The target is a bacterial putative toxin-antitoxin system toxin component of the PIN family.

Target sequence: MLRIVIDTNIWIRALLGGKVTLPVLRAWQTGKFQVVVSQPLLDELDKVWQRPRLKNRINAEHAVILLEQLNWRGIMVEPTTIPPRCRDPKDHPD

Starting antibody Fv, with the heavy chain (HC) and light chain (LC) each numbered sequentially: VH: EVQLVESGGNLVQPGGSLRLSCEVSGFTVSSSDMSWVRQAPGQGLEWLSIIYKGGIILYAESVKDRFTISRPDSKNTLYLQMNSLRAEDTGTYFCARIGLQRQGGIDVWGQGTTVTVSS VL: DIQMTQSPSSLSASVGDRVTITCQASQDINNFLNWYQQKPGKAPKLLIYGASNLETGVSSKFSGSGSGTHFTLTISSLQPEDIATYYCQQVFGPPKSFGGGTKVEIK

A model of the two together, with the target as the first chain:
């Protein structure tokens, strides 16, 4: 199963309805890959989406649901741990 | 010991208002996500609302704008203010705690309080 | 909204029977599904969370399986104390909807 790290900015763009990031969010929500998270990342995401500039543009329902799902399904690691990188199979034909 | 005790259920006319209380013991109400679930007589369970630890609130569309969930810090109590009540709001109302690391599962239920909306 | 369809709506079985209850979701909900037991006149009780995890203090006669859109609750040997209505609940998204329930009785 693919394991990838997604930073806060990508999650925020998905919550804003980004055309590129929504399919990534949907694929994760339906179990197509695993996401590695940390408590600082989850805390950062929770803080960032509530900033005044973003709060009126982000649906609060979608944000709290995303945070729930990340807490329940995310592979939790410590901030000093480097998670396994997700690799495109084509990157290593050699 | 963890307990949830609901009160405030009563007979009320359509269009009326009622405030349900859920007294919490054995934990601090603000330390958990909390929810209200109702059950009409002889019917199934209906999810109504949740208040998350961080204070964000969600409602079922059937009660949105009529019901208000709250938990004032000073009282260790969860409330449901119900306005513009309708006959279909008749049922037993359960206070619910979302369990730690239970993937949204309700690990503690109250025994319920009964609301009857009747002309 | 995510629709949860439970089947059967009721069943009657003999003491000792293996009982299977199913729940279908209108969309993929991964494993974000919980099961509850509600005995007559009582509040519900959590049995299974995350589709397959047994809650603390719940008998191992109960088991849950499934992912995606199809889920089952199994009672390995039905006893009189298992007379109840059983509900699934999806927690993938709001409203965190319940199935319609399955009433289990002894013949």

All structures and binding outcomes here come from computation, not from experiment.

What does LC V91N/P94K do to the starting design, the first template? The variant is a poorer predicted binder and is set aside. LC N91 still rests against target W72, while LC K94 trades proline's packing against target E61 and I65 for a salt bridge to E61. An exposed charge pair may not repay the lost packing, or polar asparagine may suit the tryptophan less well than valine.

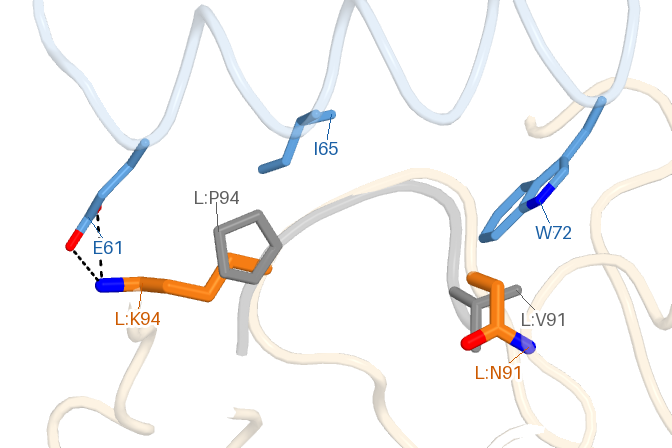
LC V91N/P94K, with old side chains in gray, new ones in orange and target E61, I65 and W72 in blue. Throughout, dashed lines are the polar contacts of just the one model drawn; some don't hold up in repeat predictions, and the text doesn't count them.

How does HC Q103I fare alongside LC K96H? It comes out far behind in the prediction. In the template, HC Q103 lies against target W72 and LC K96 forms a salt bridge with target E68; the variant cannot be placed reliably. Histidine, shorter and mostly uncharged, probably cannot keep that bridge, though either substitution could be responsible.

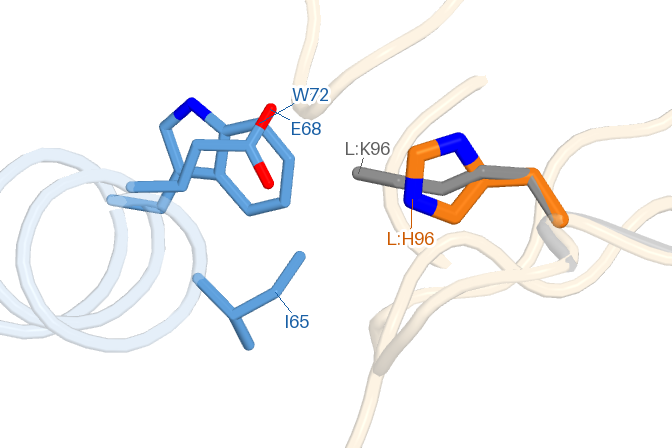
LC K96H overlaid on the template's pose, with target I65, E68 and W72.

What follows from LC D28H/F32L? The modelled interaction gets stronger, and this variant becomes the template. LC H28 settles against target T30, which aspartate only grazed, and LC L32 keeps phenylalanine's contacts with target Q69, W72 and R73. Between them, LC N30 gains a hydrogen bond to the backbone of target Q29. The loop may sit more snugly, but neither substitution can be credited alone.

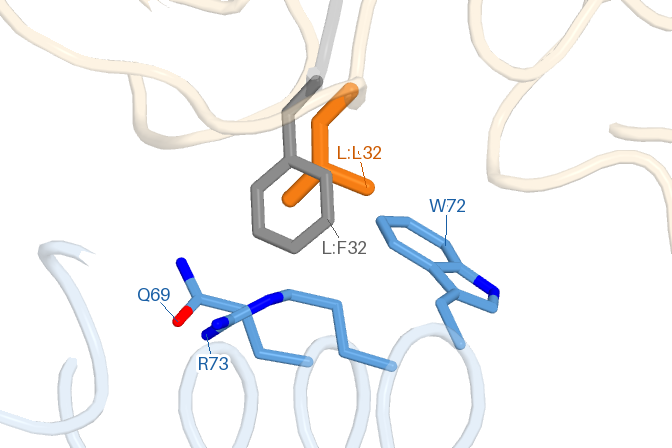
LC F32L beside target Q69, W72 and R73.

Where does HC L58T with LC F92R/P94L stand? This variant is expected to be a much weaker binder, and its placement is uncertain. In the template, HC L58 touches target E61, LC P94 touches E61 and I65, and LC F92 meets target Q29 while its backbone hydrogen-bonds to Q69. Replacing these nonpolar side chains together may disturb both packing and loop shape.

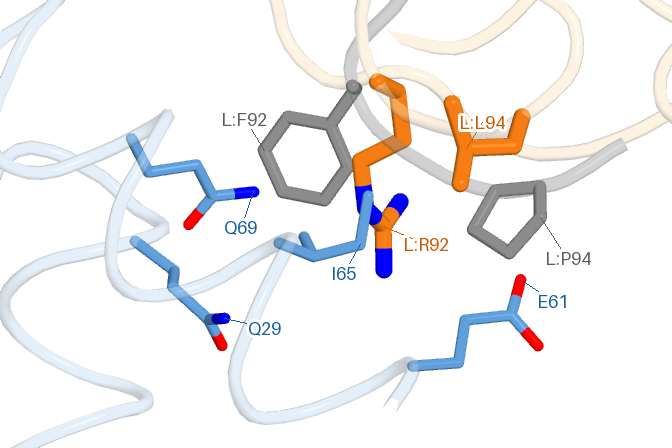
LC F92R/P94L with target Q29, E61, I65 and Q69.

What happens when HC Q103F joins LC H28Q/F92A? The result is a better predicted binder, and all three substitutions pass into the template. HC F103 keeps the contact with target W72, now ring against ring. LC Q28 stays against target T30 and adds a hydrogen bond to its backbone. LC A92 gives up contact with target Q29 but retains the hydrogen bond to Q69, which uses the binder's backbone. The aromatic pairing and the added bond are both plausible contributors.

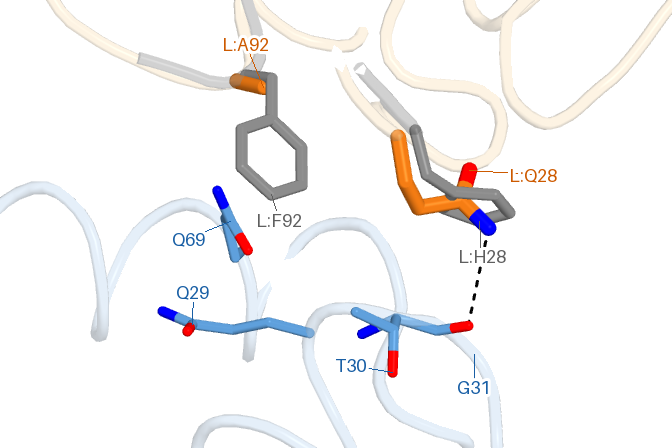
LC H28Q/F92A near target Q29, T30, G31 and Q69.

How does the prediction respond to HC F103N with LC N30L? The modelled interaction gets much weaker. HC N103 still meets target W72, though with a smaller, polar side chain. LC L30 remains against target R73 but lacks the amide that bonded to the Q29 backbone, and LC Q28 loses its hold on target T30. HC D33 no longer sits near the like-charged target E68, but any relief appears insufficient.

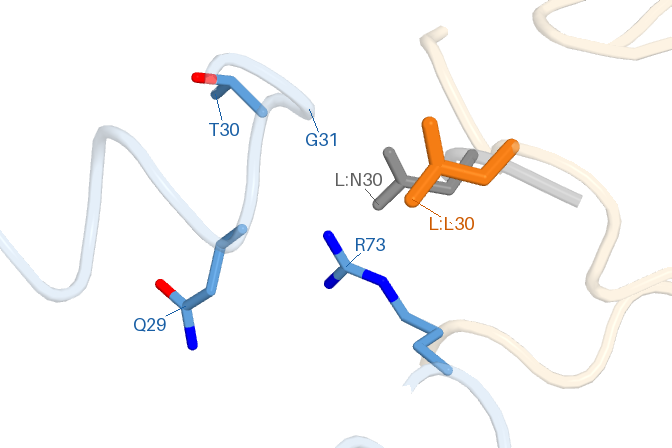
LC N30L with target Q29, T30, G31 and R73.

What comes of HC G104Y plus LC Q28Y/K96I? The variant is a far poorer predicted binder, with no dependable binding arrangement. Isoleucine cannot reproduce the LC K96 salt bridge to target E68, and LC Y28 replaces the amide bonded to target T30. HC G104 only brushes target W72, so a tyrosine there might also crowd the interface.

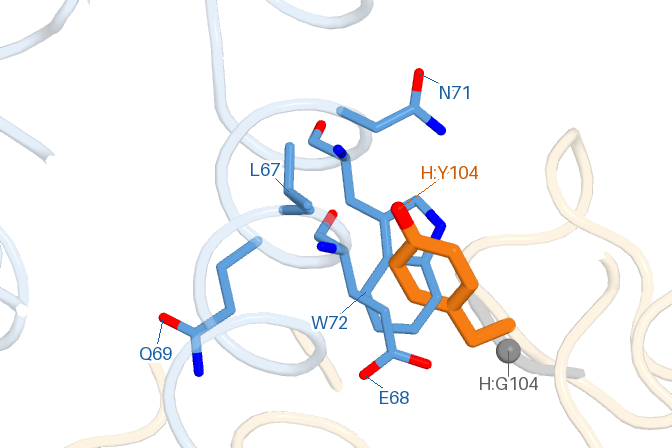
HC G104Y overlaid on the template's pose, with target L67, E68, Q69, N71 and W72.

How do HC F103M and LC L32Q compare with the template? They come out far behind in the prediction, and the model finds no convincing fit. Both replaced residues touch target W72, with LC L32 also reaching Q69 and R73. Flexible methionine and polar glutamine may make a less suitable surface for the tryptophan.

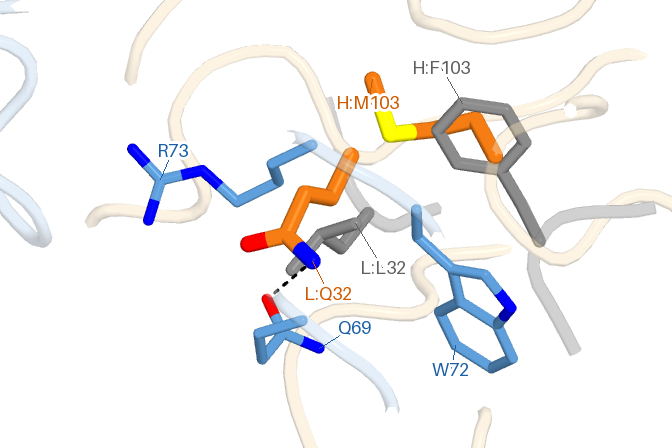
HC F103M and LC L32Q beside target Q69, W72 and R73.

What is the effect of HC F103Q with LC L32H/A92F? A much weaker binder is expected. The template's packing around target Q69, W72 and R73, and its backbone bond to Q69, give way to an unresolved complex. HC Q103 and LC F92 both occur in earlier templates that dock, so suspicion falls on polar LC H32, although it is not tested alone.

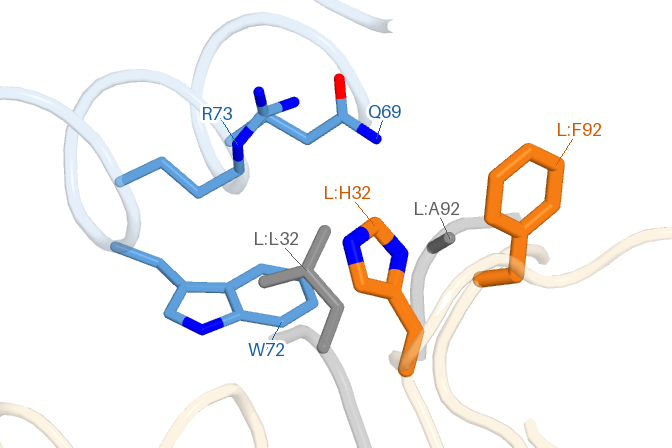
LC L32H/A92F with target Q69, W72 and R73.

What does HC Y52W/F103I bring? It gives a far poorer predicted binder whose position on the target is unclear. In the template, HC Y52 lies against target V64 and E68 and hydrogen-bonds to E68; tryptophan is bulkier and puts its donor elsewhere. HC I103 also removes the ring beside target W72. Either change could matter.

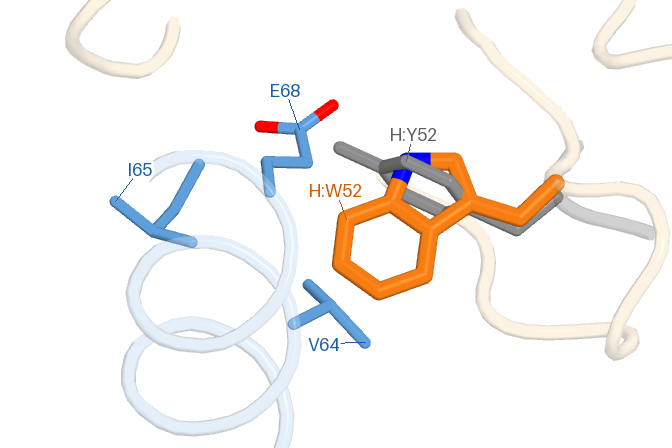
HC Y52W overlaid on the template's pose, with target V64, I65 and E68.

How does HC F103Q perform with LC N30Q? The modelled interaction becomes much weaker. HC Q103 still touches target W72. LC Q30 stays against target R73 and hydrogen-bonds to it instead of to the Q29 backbone. Elsewhere, LC L32 loses target Q69 and LC P94 loses target E61. A bond to flexible arginine may anchor the loop less well, and the missing HC ring may add to the cost.

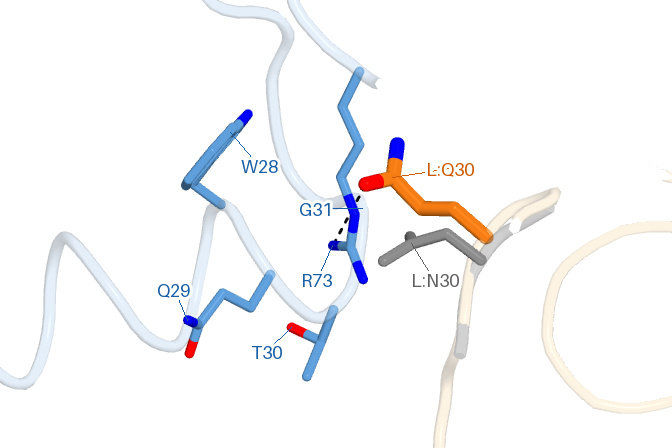
LC N30Q among target W28, Q29, T30, G31 and R73.

Where do HC G104M and LC A92H leave the design? Far behind the template in the prediction. HC M104 reaches target E68 and W72, where glycine hardly met W72, and LC H92 keeps the backbone bond to target Q69. However, LC V91 loses W72 and LC Q28 lets go of target T30. The added bulk seems to make local contacts at the expense of others.

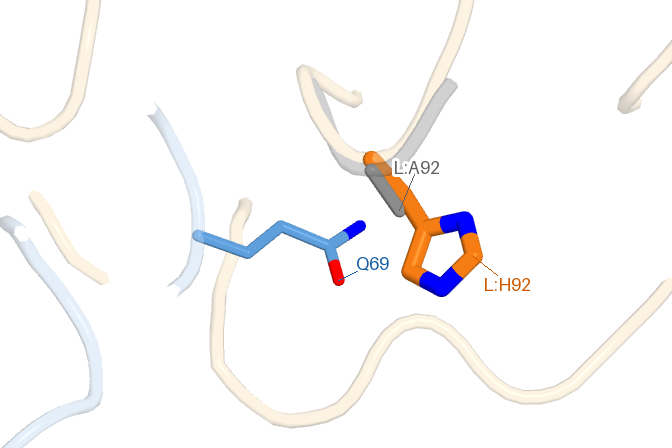
LC A92H next to target Q69.

What results from HC F103Q paired with LC L32H? This variant is expected to be a much weaker binder. The antibody shifts on the target: HC Q103 finds no consistent partner, and LC H32 retains target R73 but not Q69 or W72. The pair is therefore costly even without LC A92F, which suggests that W72 favors nonpolar neighbors.

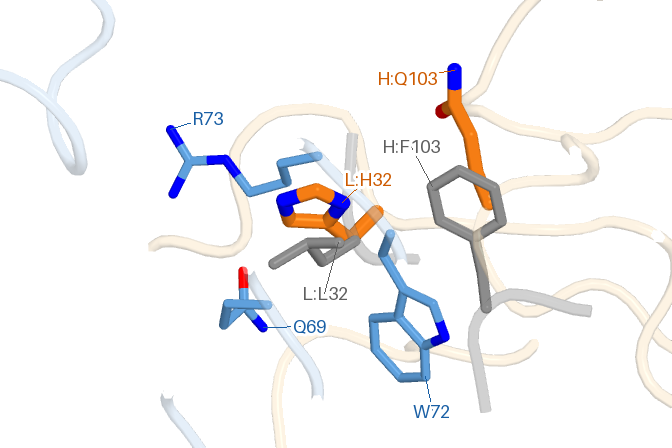
HC F103Q and LC L32H with target Q69, W72 and R73.

How does HC I56L combine with LC G93N/K96I? The variant is a far poorer predicted binder and yields no trustworthy complex. In the template, HC I56 fits against target W49 and V64, LC G93 skims target I65, and LC K96 pairs with target E68. Every variant lacking that lysine fares badly, which points to the salt bridge, though each carries other substitutions.

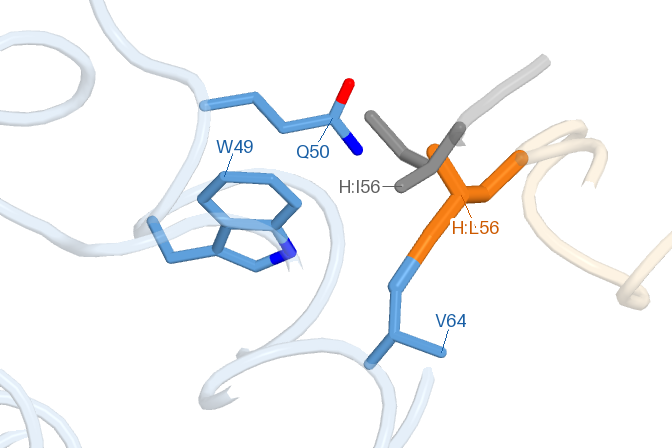
HC I56L near target W49, Q50 and V64.

What changes with LC L32F/G93L/P94A? The modelled interaction gets much weaker. LC F32 touches the same target residues as leucine, and LC L93, like glycine, scarcely reaches target I65. LC A94 keeps little of proline's contact with target E61 and I65. LC Q28 loses target T30, and HC D33 is no longer near target E68. Replacing glycine and proline may reshape their loop and alter how the antibody sits.

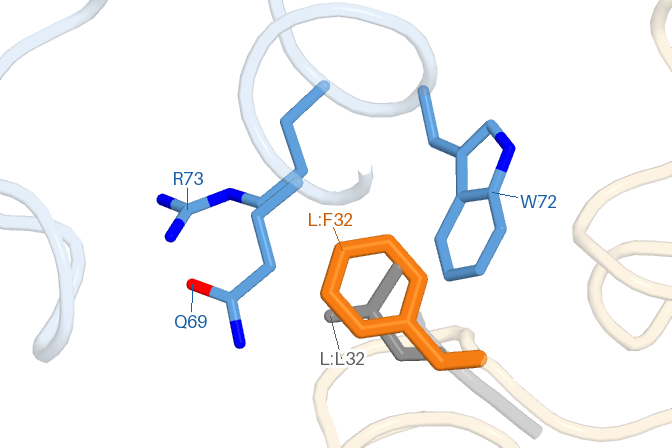
LC L32F beside target Q69, W72 and R73.

The best design overall carries HC Q103F and LC D28Q/F32L/F92A. It is a far better predicted binder than the start, and its interface is modelled with confidence.

Its sequence: VH: EVQLVESGGNLVQPGGSLRLSCEVSGFTVSSSDMSWVRQAPGQGLEWLSIIYKGGIILYAESVKDRFTISRPDSKNTLYLQMNSLRAEDTGTYFCARIGLQRFGGIDVWGQGTTVTVSS VL: DIQMTQSPSSLSASVGDRVTITCQASQQINNLLNWYQQKPGKAPKLLIYGASNLETGVSSKFSGSGSGTHFTLTISSLQPEDIATYYCQQVAGPPKSFGGGTKVEIK

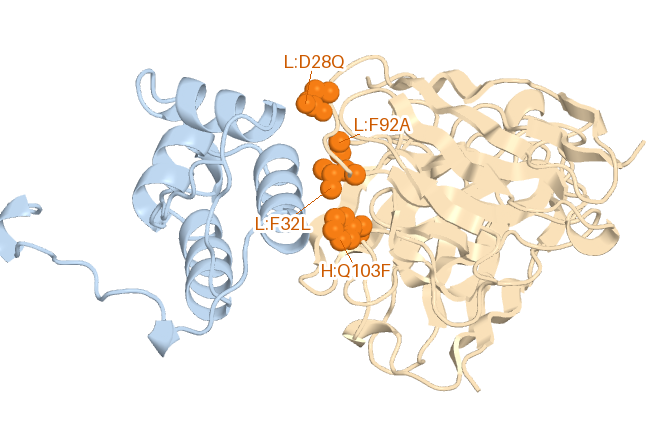
The whole final complex, with the target pale blue, the binder pale orange and side chains that differ from the start as orange spheres.

What does this target want from a binder? Because substitutions come in groups, each position's role is an inference. The predictions favor nonpolar side chains around target W72: aromatic HC F103 with aliphatic LC L32 and V91. At target E68 they favor a positive charge from LC K96 and a hydrogen bond from HC Y52. The backbone of target Q29 and T30 suits the amides of LC N30 and Q28. HC I56, HC L58 and LC P94 supply nonpolar packing across target W49, E61, V64 and I65, while small LC A92 suffices for the backbone bond to target Q69.

The predictions disfavor combinations that remove the lysine, put polar residues at LC 32, enlarge HC G104 or replace LC G93 or P94. A new salt bridge, hydrogen bond or packing contact is no assurance of stronger predicted binding when established contacts are lost along with it.